A binder for this site on the NlpC/P60 domain-containing protein faces a mixed chemical problem. Aromatic and aliphatic side chains lie close to loops bearing arginines and aspartates, so one small surface has to accommodate both oily and charged groups.

Target sequence: MKLTIGERIANAACEWLGTPYQNNAMVKGKGVDCSYLLVAAVVDSGLMNIADFNIENYSNEWHLHRSEEKYLKYVKQVADEVPFDDLRIGDFLLYQYGRCISHGAIYIGNNLVIHAFVDLGVILSSIDDVLFYDAKGKSRLRAVYRFRKGGK

Starting design, a helical minibinder of 74 residues: MSHLSPEERKKYSIYLKQVIAEAANYADEVEEQSPLPDWDNVELILEKLKEFMEENGDPSIEEIKKFLESLKNQ

Predicted starting complex, target first:
């Protein structure tokens, strides 16, 4: 059976389940952050090479520059925004914590996402998980992106 | 997590998600009213919570909420 591009991304991301959270890391089973989980999924699925990503902006200042603009800018290099009601396996869901979009997850179907979250590592969560809503019950989801074929 | 059963690890993961959600909600609250640059960051709040949790043996969510409320009065 042939997998879609999104299914390949989702399957690759799921191989990272249980990897601890670690800033500026991408070593399966040892450490990964939320941005590098996205990179790992795209690279491990064979859709891009690691060299195709401009990772220099993630260097020794990652924890000081986890603002929404850097995360969103990075995702826009490899993906196009899609409507919230057109969610498909492999899509990137981007969430706001604080003043900016600062977290991302990969949709794996059945109302589940996989993501690397501080102190939790790489886990599965329902799209309705308490993590994704504020105290007023408003969703933190701000954008959905889909990998663009040829994503250079 | 080496000594936790799979069921215990699942329960603890759910608890941690709730703790993190409370920290994020607190960060939203203080930023919305009178955001403090150093206190509206979820990671900074989680660092304070981790210290509290170490001192108090994985407190209840209600105790977490009370702790966060106490930070407003300091």
């Amino acid at each position: 059976m042939k997998l879609t591009i999104g299914e390949r991304i989702a399957n690759a991301a799921c191989e990272w389940l249980g990897t601890p959270y670690q800033n500026n890391a991408m070593v399966k089973g040892k450490g990964v952050d939320c941005s590098y989980l996205l990179v790992a999924a795209v690279v491990d699925s064979g859709l891009m090479n690691i060299a195709d990503f401009n990772i220099e902006n993630y260097s020794n200042e990652w924890h000081l520059h986890r603002s929404e603009e850097k995360y969103l800018k990075y995702v826009k290099q490899v993906a196009d925004e899609v409507p919230f009601d057109d969610l498909r396996i492999g899509d990137f869901l981007l969430y706001q914590y604080g003043r900016c979009i600062s977290h991302g997850a990969i949709y794996i179907g059945n109302n589940l996402v996989i993501h690397a979250f501080v102190d939790l590592g790489v886990i599965l969560s329902s799209i309705d998980d308490v993590l994704f809503y504020d105290a007023k019950g408003k969703s933190r989801l701000r954008a959905v992106y889909r990998f663009r074929k040829g994503g250079k | 997590m080496s000594h936790l059963s799979p069921e215990e690890r699942k329960k603890y993961s759910i608890y941690l998600k709730q703790v993190i959600a409370e920290a994020a909600n607190y960060a939203d609250e203080v930023e919305e009213q009178s955001p403090l640059p150093d206190w509206d960051n979820v990671e900074l709040i989680l660092e304070k919570l981790k210290e509290f949790m170490e001192e108090n043996g994985d407190p209840s969510i209600e105790e977490i909420k009370k702790f966060l409320e106490s930070l407003k009065n300091q």

All structures and binding changes here come from a computational model's assessment of each variant, not from measurement. Each step alters the running best, initially the starting design. Substituted residues belong to the binder, and their contact partners to the target.

## Step 1: Ala24Asp

Problem. Ala24, in helix 1, rests against the target's Tyr97. What is the predicted binding consequence of Ala24Asp?

Solution. Decline. It is a large one, and the model cannot place the variant reliably. A likely reason is the cost of stripping water from a carboxylate beside an aromatic ring.

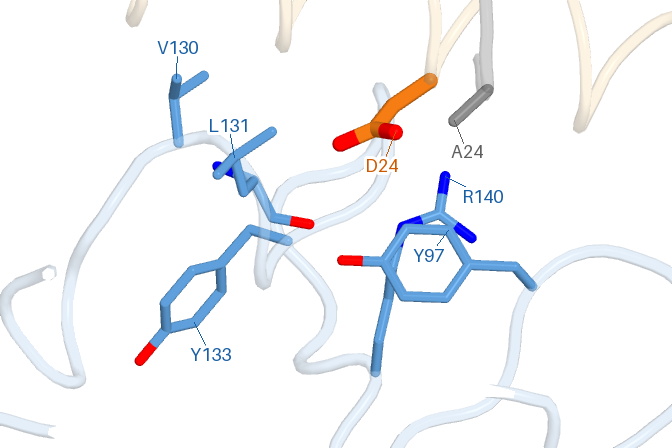
Ala24Asp laid onto the earlier pose, with the old side chain gray, the new one orange, and target residues, including Tyr97 and Leu131, blue. In every panel, a dashed line is a polar contact in that particular model; the discussion ignores those that don't recur across predictions.

## Step 2: Ile20Val

Problem. Ile20, in helix 1, lies against the target's Phe117, Leu120 and Leu131. How does predicted affinity change with Ile20Val?

Solution. Predicted affinity holds steady, and the starting design stays. Valine reaches the same hydrophobic partners, so isoleucine's extra carbon appears dispensable.

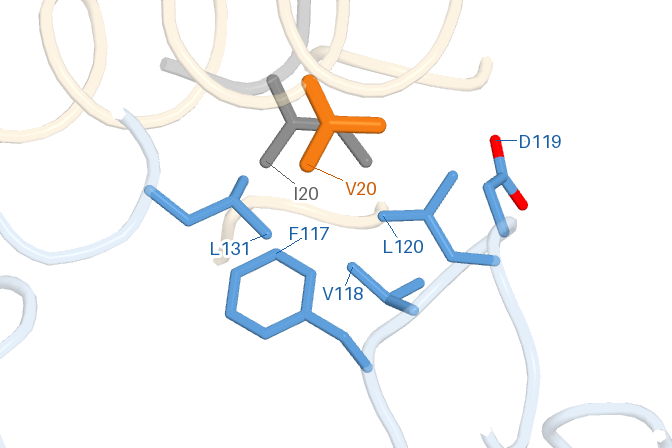
Ile20Val beside the target's Phe117, Leu120 and Leu131.

## Step 3: Lys17Gly, Ala21Ser, Ala24Leu

Problem. In helix 1, Lys17 forms a salt bridge with the target's Asp129, hydrogen-bonds to Ser125 and the Leu124 backbone, and touches Leu131. Ala21 meets Val130, and Ala24 meets Tyr97. Do Lys17Gly, Ala21Ser and Ala24Leu improve predicted binding over the running best?

Solution. No, predicted binding declines steeply, and no dependable complex emerges. Glycine cannot supply lysine's polar contacts and tends to loosen helices, which may contribute, but the other substitutions could share the blame.

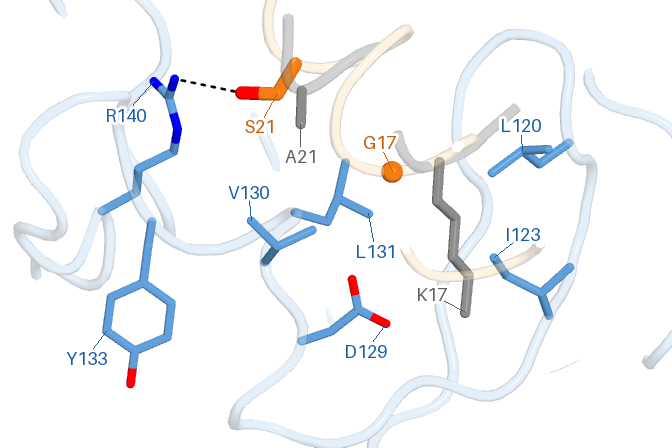
Lys17Gly and Ala21Ser near the target's Asp129, Val130 and Leu131.

## Step 4: Ser13Met

Problem. Ser13, in helix 1, has no lasting contact with the target. True or false: Ser13Met is expected to favor binding?

Solution. True, and the variant becomes the running best. Methionine reaches the target's Leu120, probably extending the hydrophobic interface to a surface that short, polar serine cannot cover.

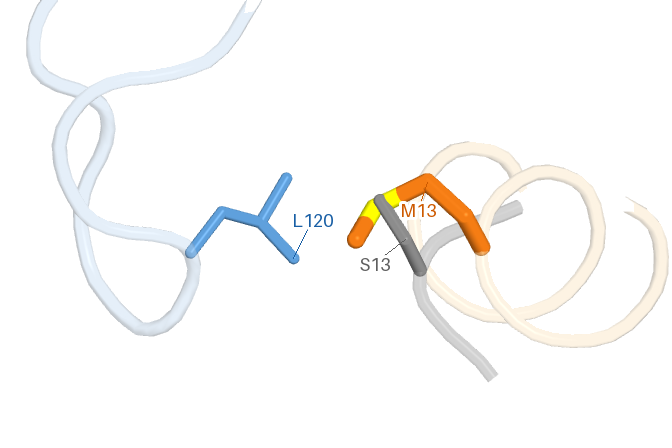
Ser13Met beside the target's Leu120.

## Step 5: Lys17Phe, Ile20Phe, Glu31Tyr

Problem. Along helix 1, Lys17 bonds to the target's Leu124, Ser125 and Asp129, Ile20 touches Phe117, Leu120 and Leu131, and Glu31 lies along Gly98 and hydrogen-bonds with Arg99. What verdict describes the predicted effect on binding of Lys17Phe, Ile20Phe and Glu31Tyr?

Solution. Decline. The drop is large, although every ring finds partners: Phe17 spreads over Leu120, Ile123 and their neighbors, Phe20 trades Leu131 for Asp119, and Tyr31 leans on Arg99. The polar bonds at binder positions 17 and 31 vanish, and aromatic packing apparently fails to replace them. Crowding at position 20 may also contribute.

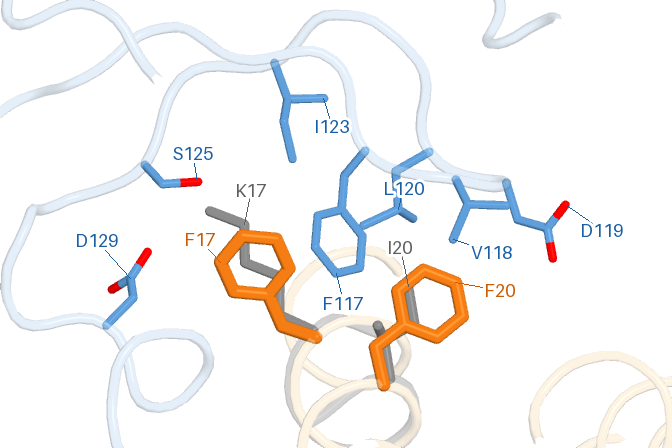
Lys17Phe and Ile20Phe among the target's Phe117, Leu120, Ile123 and Asp129.

## Step 6: Ile20Ala

Problem. Ile20 still sits against the target's Phe117, Leu120 and Leu131. What happens to predicted affinity with Ile20Ala?

Solution. Predicted affinity rises, and Ala20 joins Met13 in the running best. Alanine keeps only the Phe117 contact, while the binder's Asn25 gains one with Asp134. A methyl group may let the helix settle more comfortably, in a way that the modest trim to valine does not.

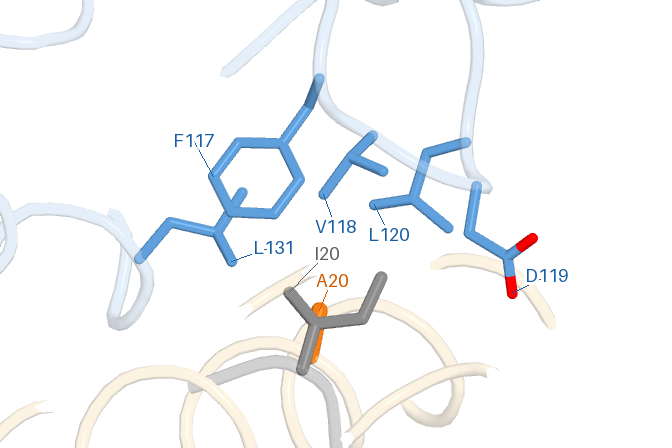
Ile20Ala facing the target's Phe117, Leu120 and Leu131.

## Step 7: Ala24Ile, Asp28Glu, Asp38Phe

Problem. Ala24 touches the target's Tyr97, and Asp28, a turn along, bonds to Arg140 and the Gly98 backbone. In helix 2, Asp38 meets Gly98 and hydrogen-bonds to the Arg99 backbone. Does the version with Ala24Ile, Asp28Glu and Asp38Phe have better predicted binding?

Solution. Yes, predicted binding improves greatly, and all three are carried forward. Ile24 spans Tyr97 and Phe117, Glu28 keeps aspartate's bonds while resting on Gly98, and Phe38 covers Tyr97 and Gly98. The binder's Trp39 also gains a hydrogen bond to Ser102, though its Ala20 and Asn25 give up some contact. Fuller burial of Tyr97 is a plausible cause, but no substitution can be credited alone.

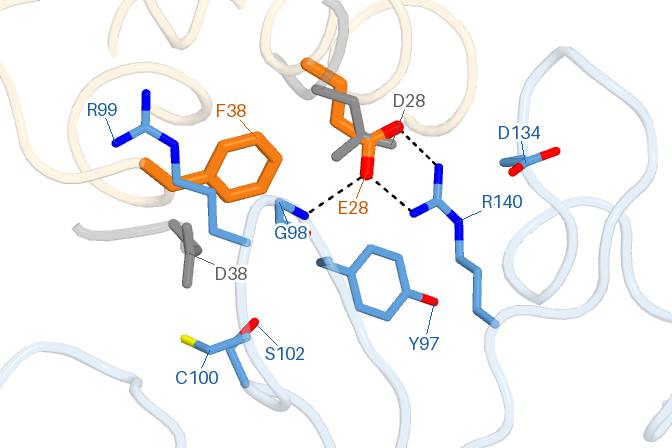
Asp38Phe and Asp28Glu around the target's Tyr97, Gly98 and Arg140.

## Step 8: Leu16Met, Lys17Arg, Pro37Thr

Problem. In helix 1, Leu16 touches the target's Leu120, and Lys17 bonds to Leu124, Ser125 and Asp129. Pro37, in the loop before helix 2, has no regular partner. True or false: Leu16Met, Lys17Arg and Pro37Thr together favor modelled binding?

Solution. False; they strongly disfavor it in the model. Met16 only grazes the target, Arg17 keeps the Leu124 and Asp129 bonds but loses Ser125, and Thr37 meets His65. Arginine's broad tip may fit poorly where lysine's compact one sits, though its effect is not isolated.

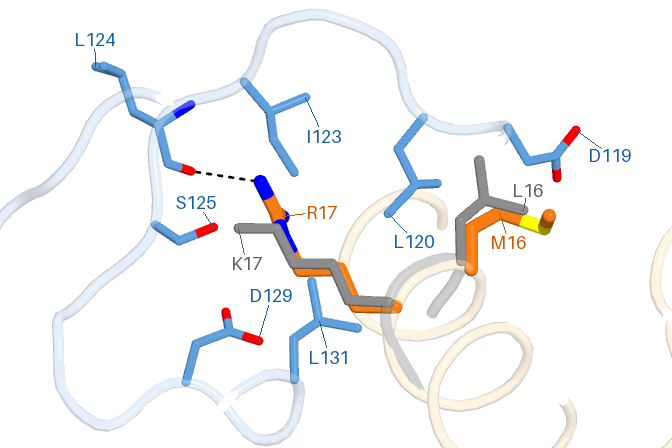
Lys17Arg and Leu16Met near the target's Leu120, Ser125 and Asp129.

## Step 9: Pro37His

Problem. The loop residue Pro37 makes no persistent target contact. What does Pro37His do to predicted binding?

Solution. Decline. The loss is severe, and there is no trustworthy pose to explain it. One possibility is that a bulky ring is hard to accommodate near the target's His65.

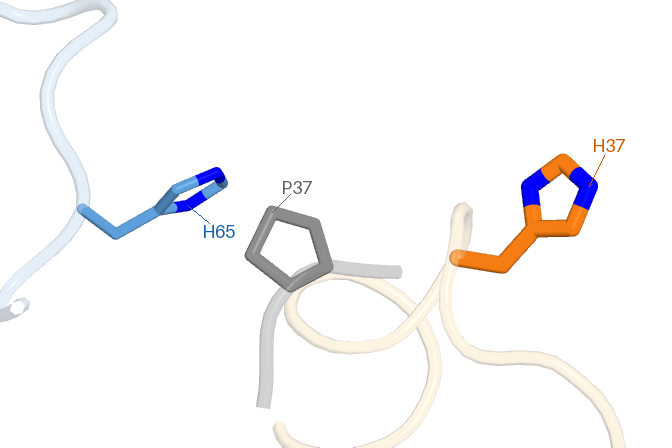
Pro37His laid onto the earlier pose, near the target's His65.

## Step 10: Leu16Phe, Ala20Leu, Glu43Leu

Problem. Leu16 contacts the target's Leu120, while Ala20 just brushes Phe117, Leu120 and Leu131. Glu43, in helix 2, pairs with Arg66 and touches Val118. How does predicted affinity respond to Leu16Phe, Ala20Leu and Glu43Leu?

Solution. Predicted affinity falls sharply. Phe16 keeps Leu120, Leu20 presses on the residues alanine brushed, and Leu43 keeps Val118. However, the Arg66 salt bridge disappears, as does the bond from the binder's Lys17 to the Leu124 backbone. These polar losses may outweigh the added packing.

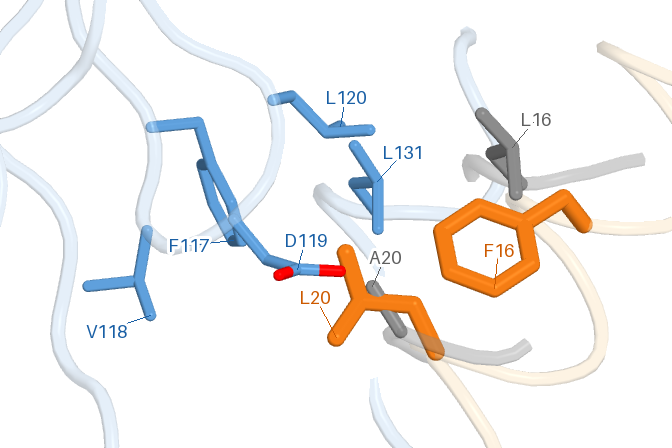
Ala20Leu and Leu16Phe beside the target's Phe117, Leu120 and Leu131.

## Step 11: Ile24Val, Asn25Asp, Glu28Asp

Problem. In helix 1, Ile24 touches the target's Tyr97 and Phe117, Asn25 meets Ala135 and hydrogen-bonds to Arg140, and Glu28 engages Gly98 and Arg140. Is predicted binding improved by Ile24Val, Asn25Asp and Glu28Asp?

Solution. No, predicted binding is on a par, so the running best stands. Val24 reaches both rings, Asp25 forms a salt bridge with Arg140, and Asp28 keeps glutamate's polar bonds. The essential chemistry seems preserved, with no evident net gain from another acid.

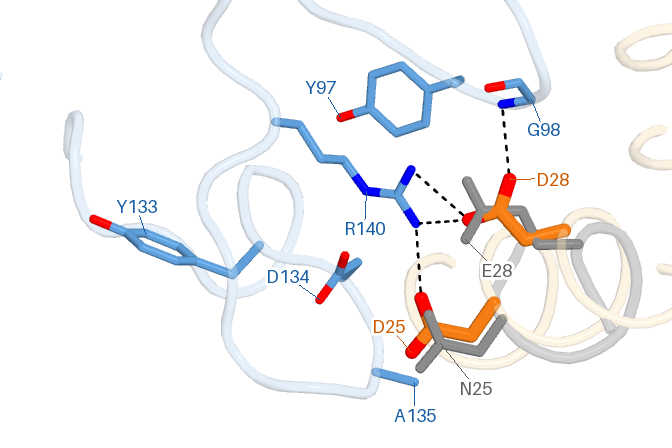
Glu28Asp and Asn25Asp near the target's Gly98, Ala135 and Arg140.

## Step 12: Lys50Tyr

Problem. Lys50, in helix 2, forms a salt bridge with the target's Asp119. True or false: Lys50Tyr is predicted to favor binding?

Solution. False; predicted binding is essentially unaffected, and lysine stays. Tyrosine lies against Asp119 and hydrogen-bonds to it, which plausibly offsets the lost charge pair.

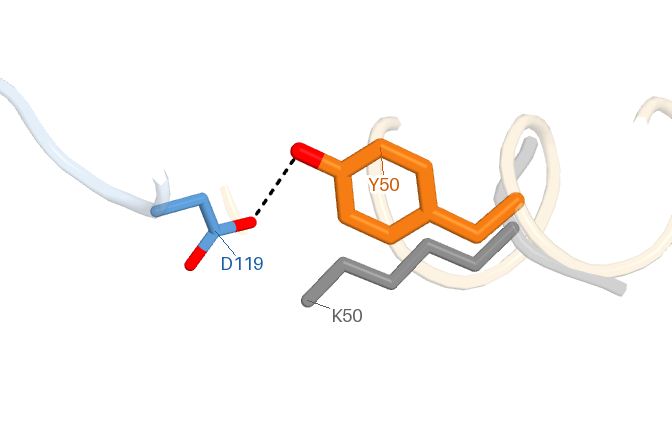
Lys50Tyr beside the target's Asp119.

## Step 13: Ala21Arg, Glu28Arg, Glu32Ile

Problem. In helix 1, Ala21 touches the target's Val130, Glu28 bonds to Gly98 and Arg140, and Glu32 skims Arg99. Which word sums up the predicted binding consequence of Ala21Arg, Glu28Arg and Glu32Ile?

Solution. Decline. It is steep, and the binder's placement becomes uncertain. Adding arginines and removing acids near the target's Arg99 and Arg140 probably creates repulsion, and Arg21 may also be too bulky.

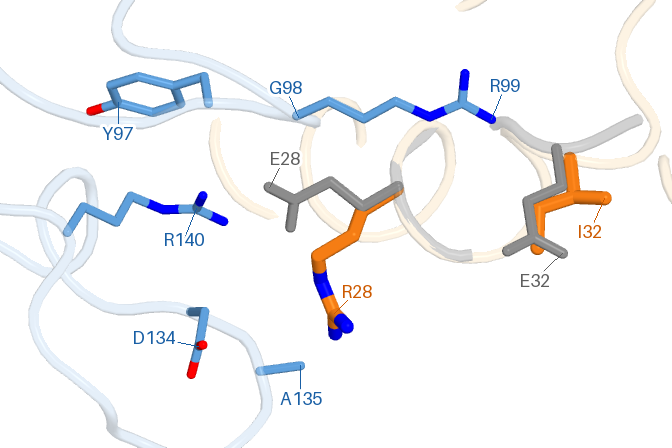
Glu28Arg and Glu32Ile laid onto the earlier pose, near the target's Arg99 and Arg140.

## Step 14: Glu28Gln, Glu31Met, Phe38Ile

Problem. Glu28 and Glu31 form salt bridges with the target's Arg140 and Arg99, respectively, and Phe38 covers Tyr97 and Gly98. What change in predicted affinity follows Glu28Gln, Glu31Met and Phe38Ile?

Solution. Predicted affinity falls a long way. Gln28 hardly reaches Gly98 or Arg140, Met31 lies along Gly98 and Arg99, and Ile38 keeps phenylalanine's partners. Losing both salt bridges is a likely cause, despite a new one from the binder's Asp40 to Arg66, but the missing ring could matter too.

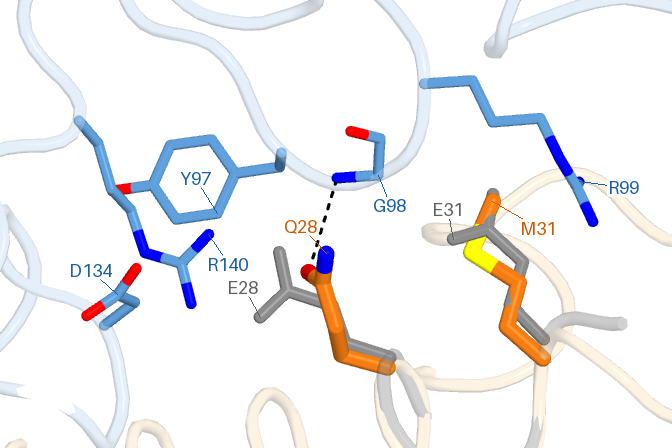
Glu28Gln and Glu31Met near the target's Gly98, Arg99 and Arg140.

## Step 15: Tyr12Gln, Ile24Val, Glu28Asp

Problem. Tyr12, in helix 1, has no consistent partner. Ile24 meets the target's Tyr97 and Phe117, and Glu28 meets Gly98 and Arg140. Do Tyr12Gln, Ile24Val and Glu28Asp improve computed binding?

Solution. No, computed binding is comparable, and none is kept. Gln12 stays out of the interface, while Val24 and Asp28 retain their predecessors' partners. As in step 11, the shorter pair suffices, suggesting that the gain in step 7 does not depend on glutamate's extra length.

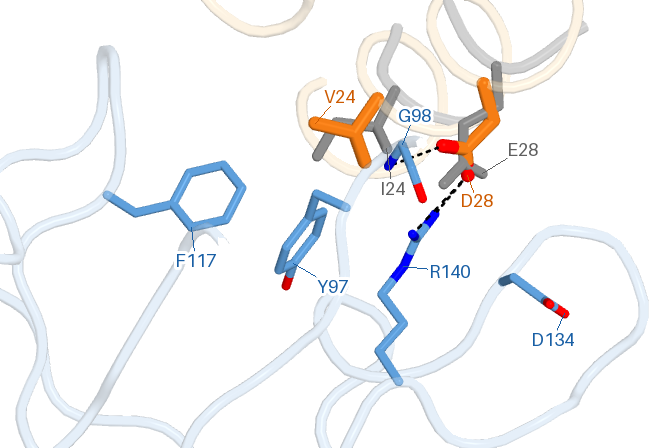
Glu28Asp and Ile24Val beside the target's Tyr97, Phe117 and Arg140.

## Step 16: Met1Leu

Problem. Met1, in the binder's opening loop, makes no sustained target contact. True or false: Met1Leu favors predicted binding?

Solution. False; predicted binding is about the same, and methionine remains. Leucine finds no partner either, presumably because this end lies too far from the interface.

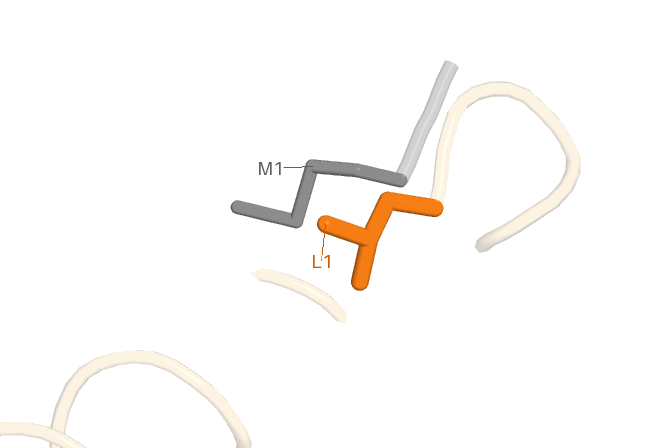
Met1Leu, with no target residue near enough to draw.

## Step 17: Trp39Thr

Problem. Trp39, in helix 2, nestles among the target's Arg66, Tyr97, Phe117 and Val118 and hydrogen-bonds to Ser102. What is the expected binding consequence of Trp39Thr?

Solution. Decline. Threonine holds none of these contacts. It is probably too short to replace an indole, which offers both a broad nonpolar face and a hydrogen-bond donor.

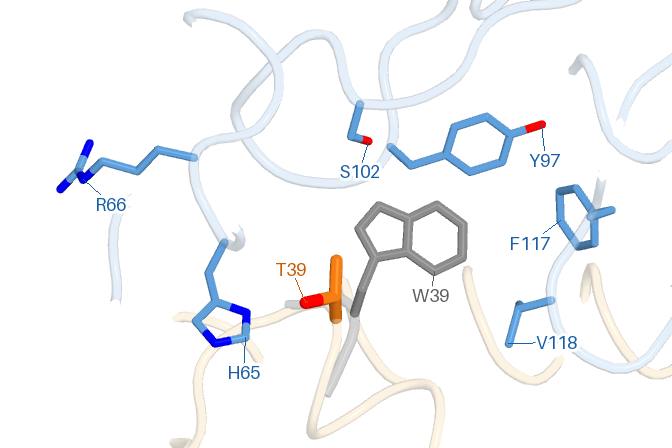
Trp39Thr among the target's Arg66, Tyr97, Ser102 and Phe117.

## Step 18: Ala20Lys

Problem. Ala20 lightly brushes the target's Phe117, Leu120 and Leu131. How does Ala20Lys change predicted affinity?

Solution. Predicted affinity falls. Lysine runs along Leu120 to form a salt bridge with Asp119, while the binder's Leu46 loses its contact with that aspartate. The bridge apparently does not repay fitting a long, charged side chain into hydrophobic surroundings.

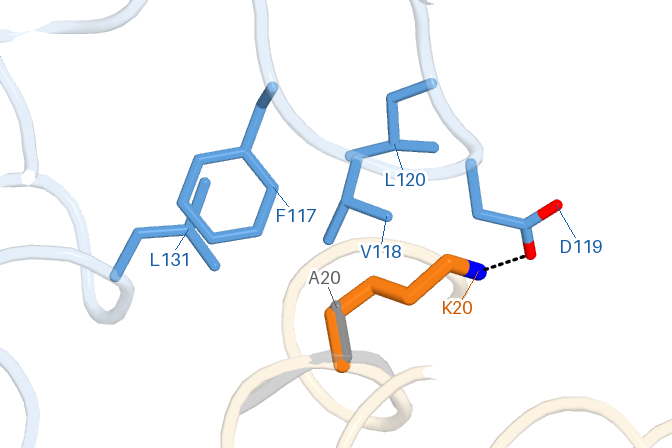
Ala20Lys near the target's Phe117, Asp119 and Leu120.

## Step 19: Pro37Ser

Problem. Pro37 precedes helix 2 without a stable target contact. Does Pro37Ser improve predicted binding over the running best?

Solution. No, predicted binding is level, and proline is retained. Serine also stays clear of the target. Proline's rigidity thus seems unnecessary, and the result with histidine more likely reflects what that larger side chain introduces.

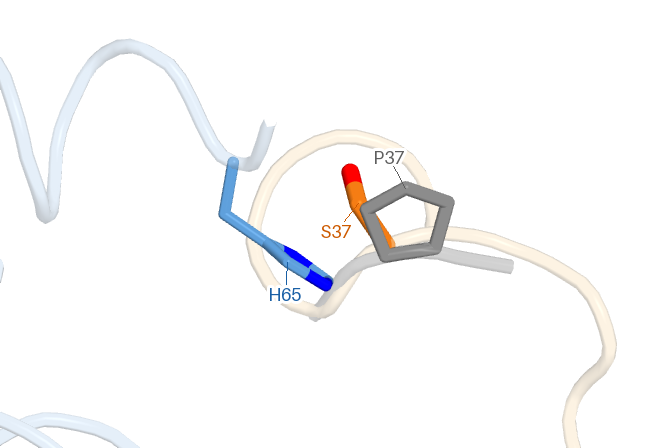
Pro37Ser near the target's His65.

## What the target wants

The overall best is the design from step 7, carrying Ser13Met, Ile20Ala, Ala24Ile, Asp28Glu and Asp38Phe. Its interface is modelled with confidence, and its predicted binding is far better than the start's.

Final sequence: MSHLSPEERKKYMIYLKQVAAEAINYAEEVEEQSPLPFWDNVELILEKLKEFMEENGDPSIEEIKKFLESLKNQ

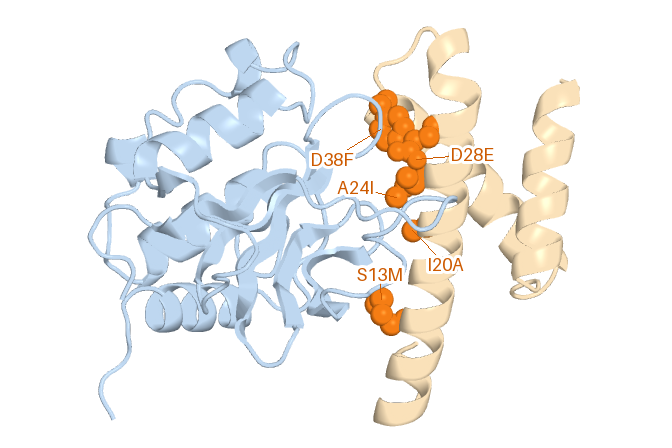
The whole final complex, with the target pale blue, the binder pale orange, and side chains that differ from the start as orange spheres.

The predictions favor a hydrophobic center over the target's Tyr97 and Phe117. The binder's Trp39 has the most direct support, while isoleucine or valine at position 24 and phenylalanine at 38 do well in combination. Methionine at 13 extends the nonpolar surface, touching the target's Ile123 in the final model, and the binder's Leu16 and Ala21 cover Leu120 and Val130. At position 20, alanine fares best despite touching less than larger residues.

Around this center, the predictions favor matched charges: lysine at 17 for the target's Asp129, Ser125 and Leu124 backbone, either acid at 28 for Arg140, and glutamates at 31 and 43 for Arg99 and Arg66. These preferences rest on combined substitutions, so each is less certain. Position 50 can meet the target's Asp119 with either lysine or tyrosine.

The modelled results argue against aspartate at binder position 24, bulk or positive charge at 20, histidine at 37 and a small residue at 39. They also caution against placing arginines opposite the target's own, or trading several polar bonds for hydrophobic contact.